Interviewer: A glutamate juts from a helix of the target, with binder side chains gathered around it. The target is probable dihydroneopterin aldolase 3 from Arabidopsis thaliana, and its partner is a 63-residue minibinder.

The target reads: MHSSLKTMAPAKLERLCVLSFFLFCATVFGTESLESLPEDKLILRGLKFYGFHGVLPEERELGGLFIVDINLWLSLKKAIESDNLADTVSFADTFRLVKKIVEGPPRNLYETVADDIASEMLETFPKINVIRVKFGKPNPSLVNSTVDFLGAELFRKRNH

The starting binder reads: QSPEERQAEYLEYARAYLRIHDAEAGFRIFLQKHGDRYPGLDEAELRAAFVQFLVELYAADEQ

Predicted starting complex, target first:
């Protein structure tokens, strides 16, 4: 008579208890984590352009190097499924838009340039839900000293 | 406060500009915009002219 089957019943029950515990933990911790996950994003980091933004006389007369970092929040699901550039936001188009603004007419405030970028991006690319723009200068002079970076960072979300 | 103290301050600002990452690019923009005002000068003389240009730029901005 099958004594090995009777001894397997306790091991089977033990594995069911372990699985039940893992399902409970996944339900309590994992689903809450999944519900709080941020939207997917595209990243452009370290875009560099020469421009004449700022109120300082040397900034207006001599210009300087500006750095732009951008995060774009949008659903990437369709692009991942289709593998088609038309279903995402092109990095090349994004780069060209930022280049046009930063190399274009000068602004007094770095905040204003960052807002110009955010506004034009949202206007040009309807798929974008939220944009982060960081705009500033590496290694500028400040009060007769040098610093690593000065800039502005803003977030804009699409109005409904 | 005094004119001499303000001039020393502008020179200090000019020297600070020369230490930034963009200083060489700024010098090239200066030459592009203003280099024809300094015919026959060598590089050392042009760099001295650039320092004086920065001093004058800062002095004019105080107004």
């Amino acid at each position: 008579m099958h004594s090995s089957l009777k001894t397997m019943a306790p091991a089977k029950l033990e594995r069911l208890c372990v699985l039940s515990f893992f399902l409970f933990c996944a339900t309590v911790f994992g689903t809450e984590s999944l519900e709080s996950l941020p939207e997917d994003k595209l990243i452009l980091r370290g875009l560099k352009f020469y421009g004449f933004h700022g109120v300082l006389p040397e900034e207006r007369e001599l210009g300087g190097l500006f750095i732009v970092d951008i995060n774009l929040w949008l659903s990437l699901k369709k692009a991942i499924e289709s593998d088609n550039l038309a279903d995402t936001v092109s990095f090349a188009d994004t780069f060209r838009l930022v280049k046009k603004i930063v190399e274009g007419p000068p602004r007094n405030l770095y905040e204003t340039v960052a807002d110009d970028i955010a506004s034009e991006m949202l206007e040009t690319f309807p798929k974008i839900n939220v944009i982060r723009v960081k705009f500033g200068k590496p290694n500028p002079s400040l009060v007769n000293s040098t610093v690593d970076f000065l800039g502005a960072e803003l977030f804009r979300k699409r109005n409904h | 406060q005094s004119p001499e103290e303000r001039q020393a301050e502008y020179l200090e600002y000019a020297r600070a500009y020369l230490r930034i990452h963009d200083a060489e690019a700024g010098f090239r923009i200066f030459l592009q915009k203003h280099g024809d005002r300094y015919p026959g000068l060598d590089e050392a003389e042009l760099r001295a002219a650039f320092v004086q240009f920065l001093v004058e730029l800062y002095a004019a901005d105080e107004q």

How do the two meet?

Designer: All the structures and binding effects here are computed, and none is measured. That glutamate is target E61, which shares its helix with P57, E58 and L62. The binder covers this patch with Y17 from its first helix, I29, K33 and H34 from its second, and F50, F53, L57, Y58 and D61 from its third. Its first helix and the following loop also reach a target loop carrying S141 and N144, while its second helix meets target Y50, G64 and L65.

Interviewer: The first step is I29V in the binder. Should I worry about its effect on binding?

Designer: No, it is predicted to leave binding about the same. Isoleucine on the second helix rests against target Y50 and L62. Valine, one carbon smaller, keeps both and adds target F52, although binder K33 loses its salt bridge to target E61. The starting sequence remains the working design.

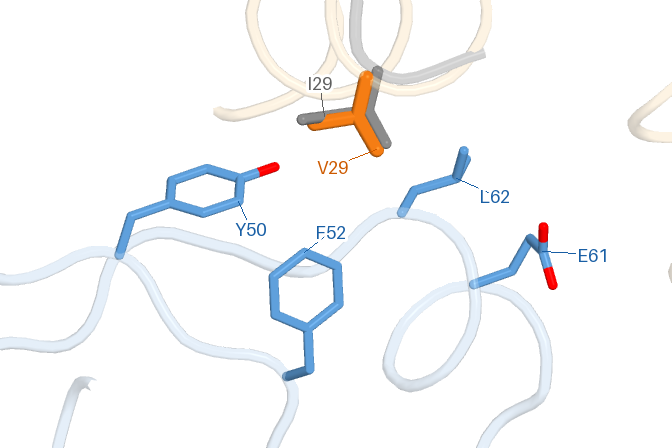
I29V beside target Y50, F52, E61 and L62, with the old side chain gray, the new one orange and target residues blue. Each close-up shows one of several predicted models, with close polar atoms joined by dashes; the text counts only contacts that most of the models share.

Interviewer: Does L57R make a better or a worse binder?

Designer: A far worse one, by prediction. Leucine on the third helix lies against target P57, E58 and E61, whereas the arginine variant finds no reliable placement. A positive charge near glutamates sounds attractive, but this spot probably needs a compact hydrocarbon against the proline ring and the glutamates' carbon stems. Leucine stays.

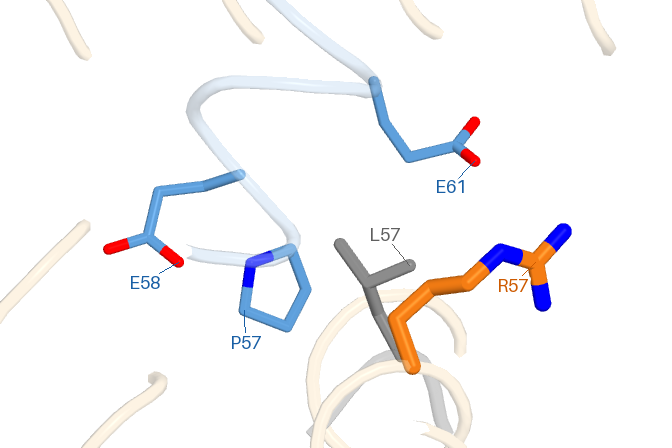
L57R with target P57, E58 and E61.

Interviewer: What would you expect Y13R to do to binding strength, if anything?

Designer: Strengthen it, according to the prediction. Tyrosine on the first helix has no lasting contact with the target, while arginine forms a salt bridge with target E58. The gain plausibly comes from giving an idle position a long, positive side chain that reaches an acid. Y13R enters the working design.

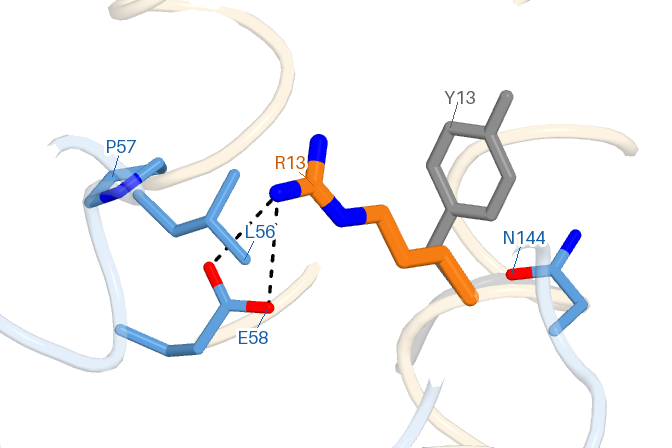
Y13R with target L56, P57, E58 and N144.

Interviewer: Is H21E harmful or helpful to the complex?

Designer: Neither; it is computed to be roughly neutral. Histidine in the binder's loop leans on target N139, and their backbones share a hydrogen bond. Glutamate also hydrogen-bonds to that residue, while binder A16 and R19 lose touch with target N144. The mutation is not carried forward.

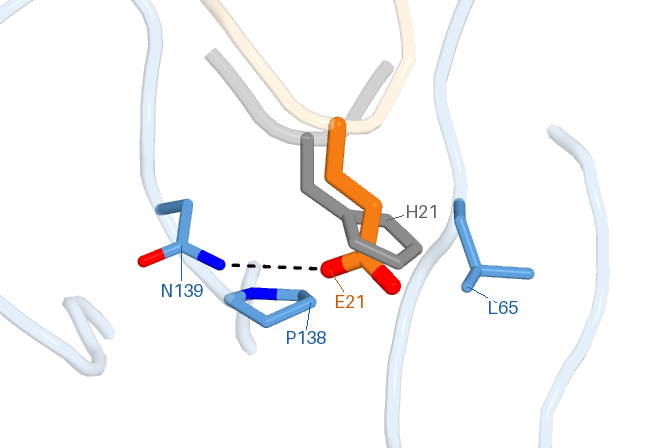
H21E with target L65, P138 and N139.

Interviewer: I29V comes up again, now with binder R13 present. Is that any cause for concern?

Designer: No, predicted binding again holds level. Valine touches target Y50 and L62 just as isoleucine does, though binder D22 no longer rests on target L65. Either branched hydrophobic residue seems adequate, and the working design keeps isoleucine.

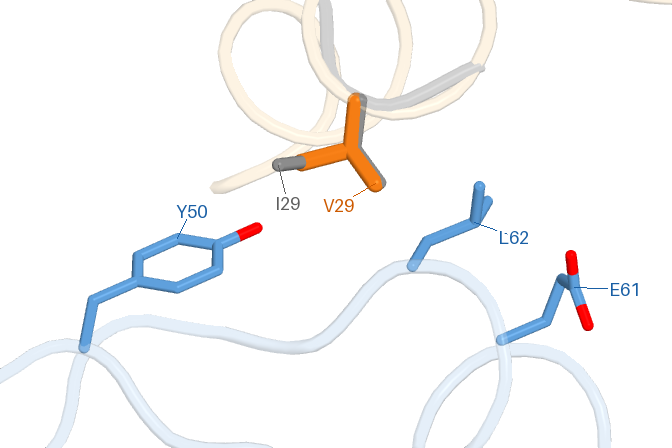
I29V with target Y50, E61 and L62.

Interviewer: How do you assess I20T, as a better binder or a worse one?

Designer: A better one in the predictions, so it is kept. Both residues sit in the binder's loop against target P140 and S141. With threonine, binder H21 gains a backbone hydrogen bond to target N139, while binder D22 loses its packing against target L65. A smaller, more polar side chain may fit more comfortably along this polar target loop.

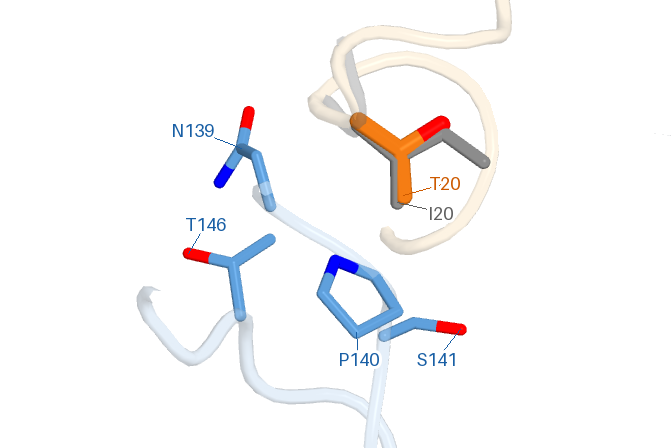
I20T with target N139, P140, S141 and T146.

Interviewer: What, if anything, should E12Y do to the strength of binding?

Designer: Probably nothing, as the computed result is comparable. Glutamate on the first helix lies against target N144, and tyrosine does the same. The ring finds no new partner, which suggests this contact needs neither charge nor aromatic bulk. Glutamate stays.

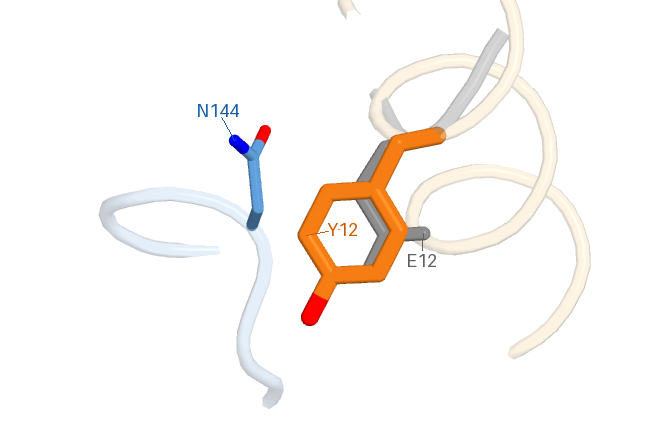
E12Y with target N144.

Interviewer: Does K33Y help the complex or harm it?

Designer: It is predicted to harm it. Lysine on the second helix hydrogen-bonds to the backbone of target E61, but tyrosine makes no persistent contact. Binder H34 also loses its hydrogen bond to that glutamate, and binder F53 stops touching it. The flexible lysine appears to help hold this whole cluster together, and it remains.

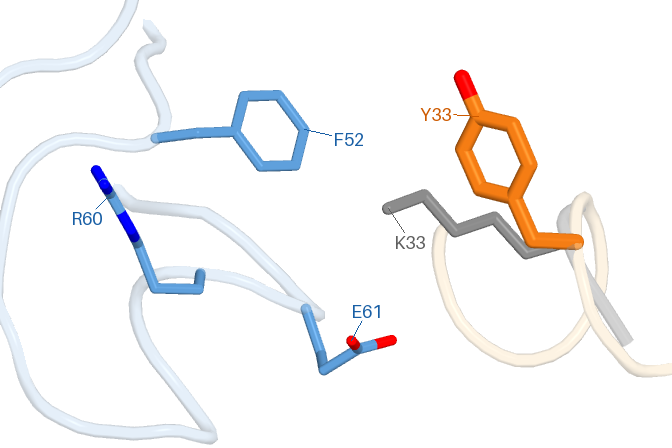
K33Y with target F52, R60 and E61.

Interviewer: Should I be worried about binding with L57Y?

Designer: Yes, binding is predicted to worsen greatly. Tyrosine keeps leucine's contacts with target P57 and E61, even hydrogen-bonding to the latter, but loses target E58. Binder Y58 also loses its hydrogen bond to target E58, and new contacts from binder E9 and R13 to target N144 don't compensate. Like arginine, tyrosine may be too large and polar here, so leucine is retained.

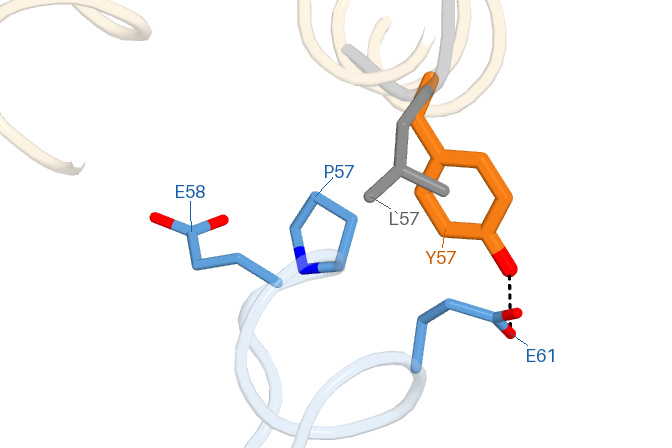
L57Y with target P57, E58 and E61.

Interviewer: Is the binder better or worse with T20N?

Designer: Neither; its modelled binding stays comparable. Asparagine keeps threonine's contact with target S141, gives up P140 and hydrogen-bonds to the backbone of N139. Other binder residues gain contacts with target P138, S141 and V143, while binder E12, A16 and R19 let go of target N144. It looks like an even trade between small polar residues, and threonine stays.

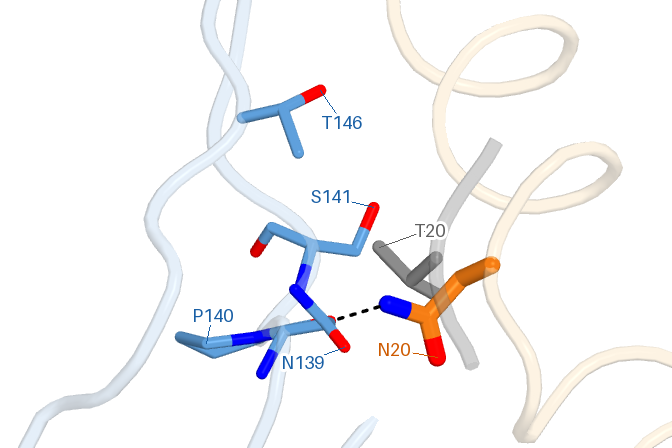
T20N with target N139, P140, S141 and T146.

Interviewer: What effect on binding would you expect from A25N?

Designer: Probably none, going by the prediction. Alanine on the second helix touches target Y50, as does asparagine. Binder R13 gains a contact with target P57, and binder D61 a salt bridge with target R60, yet these additions bring no clear benefit. The working design keeps alanine.

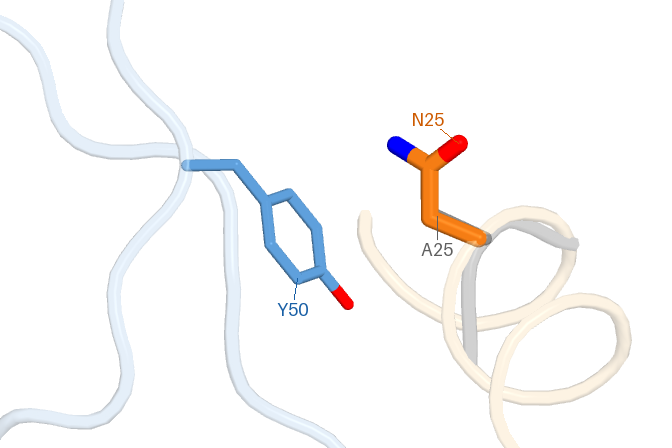
A25N with target Y50.

Interviewer: Is Q52E helpful or harmful to the complex?

Designer: Very harmful, in the computed outcome. Glutamine on the third helix has no stable contact with the target, yet with glutamate the binder has no dependable docking position. The contacts don't explain this. Extra negative charge near an acidic target patch could matter, but that is a guess. Glutamine stays.

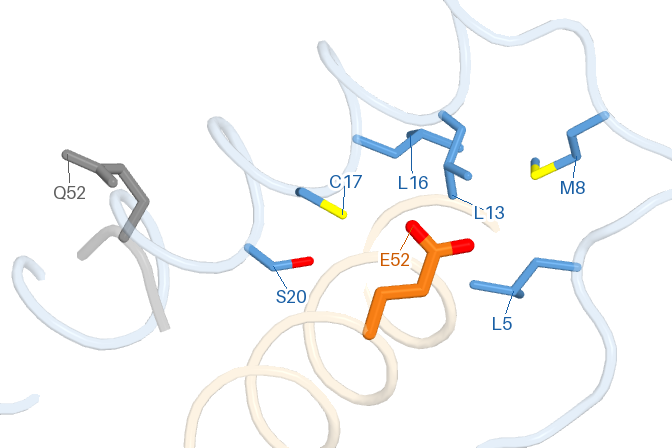
Q52E, with the old binder laid onto the new pose, beside target L5, M8, L13, L16, C17 and S20.

Interviewer: Need I worry about what Y58K does to binding?

Designer: Yes, binding is expected to be far weaker. Tyrosine on the third helix covers target P57 and E58 and hydrogen-bonds to the latter. With lysine, no convincing arrangement of the complex emerges. A favorable charge apparently cannot replace a ring that lies against proline while offering a hydroxyl to glutamate. Tyrosine is kept.

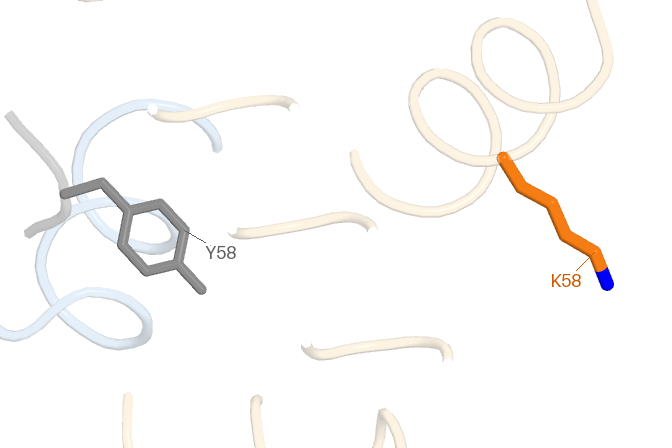
Y58K, with the old binder laid onto the new pose and no target residue close enough to draw.

Interviewer: Does A25Y turn this into a better or a worse binder?

Designer: Neither; the prediction is much the same. Tyrosine touches target Y50 just as alanine does, with no further partner despite its size. Together with the asparagine result, that suggests room to spare and little reward for filling it. Alanine remains.

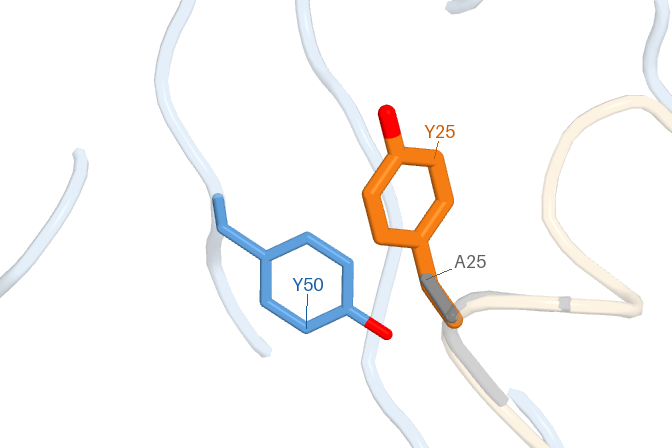
A25Y with target Y50.

Interviewer: What do you expect D61N to do to binding strength?

Designer: Probably nothing, since the two designs are computed to be similar. Aspartate and asparagine on the third helix both rest on target P57, although binder L57 loses contact with target E58 in the variant. The charge seems dispensable for touching proline, but removing it offers no advantage, so aspartate stays.

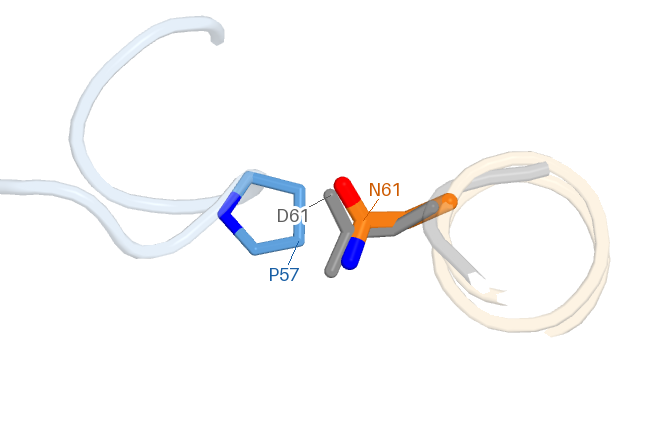
D61N with target P57.

Interviewer: Does H21F harm or help the complex?

Designer: It is predicted to help. Histidine touches target N139 and makes a backbone hydrogen bond to it. Phenylalanine loses that bond but lies across both target P138 and N139. Binder R19 gains a backbone hydrogen bond to target N139, while binder I29 slips off target Y50. A nonpolar ring against proline may supply what histidine and glutamate don't. H21F joins the working design.

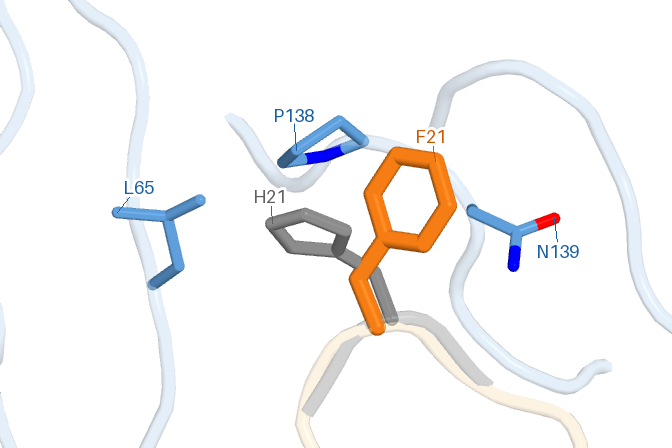
H21F with target L65, P138 and N139.

Interviewer: Is D22S anything to worry about for binding?

Designer: No, modelled binding is about unchanged. Aspartate at the start of the second helix touches target G64, hydrogen-bonds to the backbone of L65 and forms a salt bridge with K137. Serine keeps only the hydrogen bond. Meanwhile, binder F21 gains a backbone hydrogen bond with target N139 and binder I29 regains target Y50, perhaps offsetting the losses. Aspartate is retained.

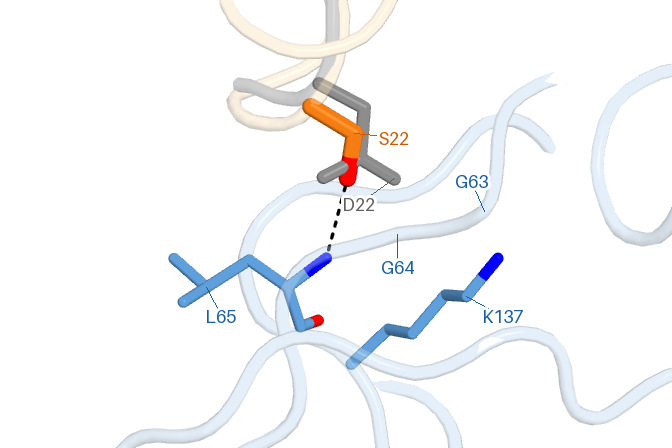
D22S with target G63, G64, L65 and K137.

Interviewer: Which design comes out best overall?

Designer: The one carrying Y13R/I20T/H21F. It is predicted to bind far better than the start, with a confidently modelled interface.

Its sequence is: QSPEERQAEYLERARAYLRTFDAEAGFRIFLQKHGDRYPGLDEAELRAAFVQFLVELYAADEQ

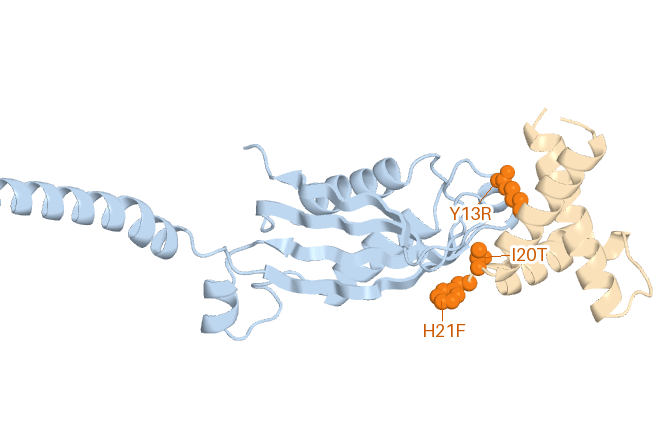
The whole final complex, with the target pale blue, the binder pale orange and the Y13R/I20T/H21F side chains as orange spheres.

Interviewer: So what does this target want from a binder?

Designer: The predictions favor a close fit around the target helix bearing P57, E58 and E61. That means a compact hydrophobic leucine at binder position 57, tyrosine at 58 for both packing and hydrogen bonding, and lysine at 33 to reach target E61. Positive charge is rewarded at binder position 13, where arginine reaches target E58 from a previously unused spot.

Along the target stretch from P138 to S141, they favor a small polar residue at binder position 20, either threonine or asparagine, and phenylalanine at 21. Binder positions 12, 22, 25, 29 and 61 tolerate the substitutions tried without gaining from them.

They disfavor arginine or tyrosine at binder position 57, lysine at 58, tyrosine at 33 and glutamate at 52, even though that last position makes no lasting target contact. Acidic as the target helix is, the predictions favor adding positive charge beside the residues that cover it while leaving their packing intact.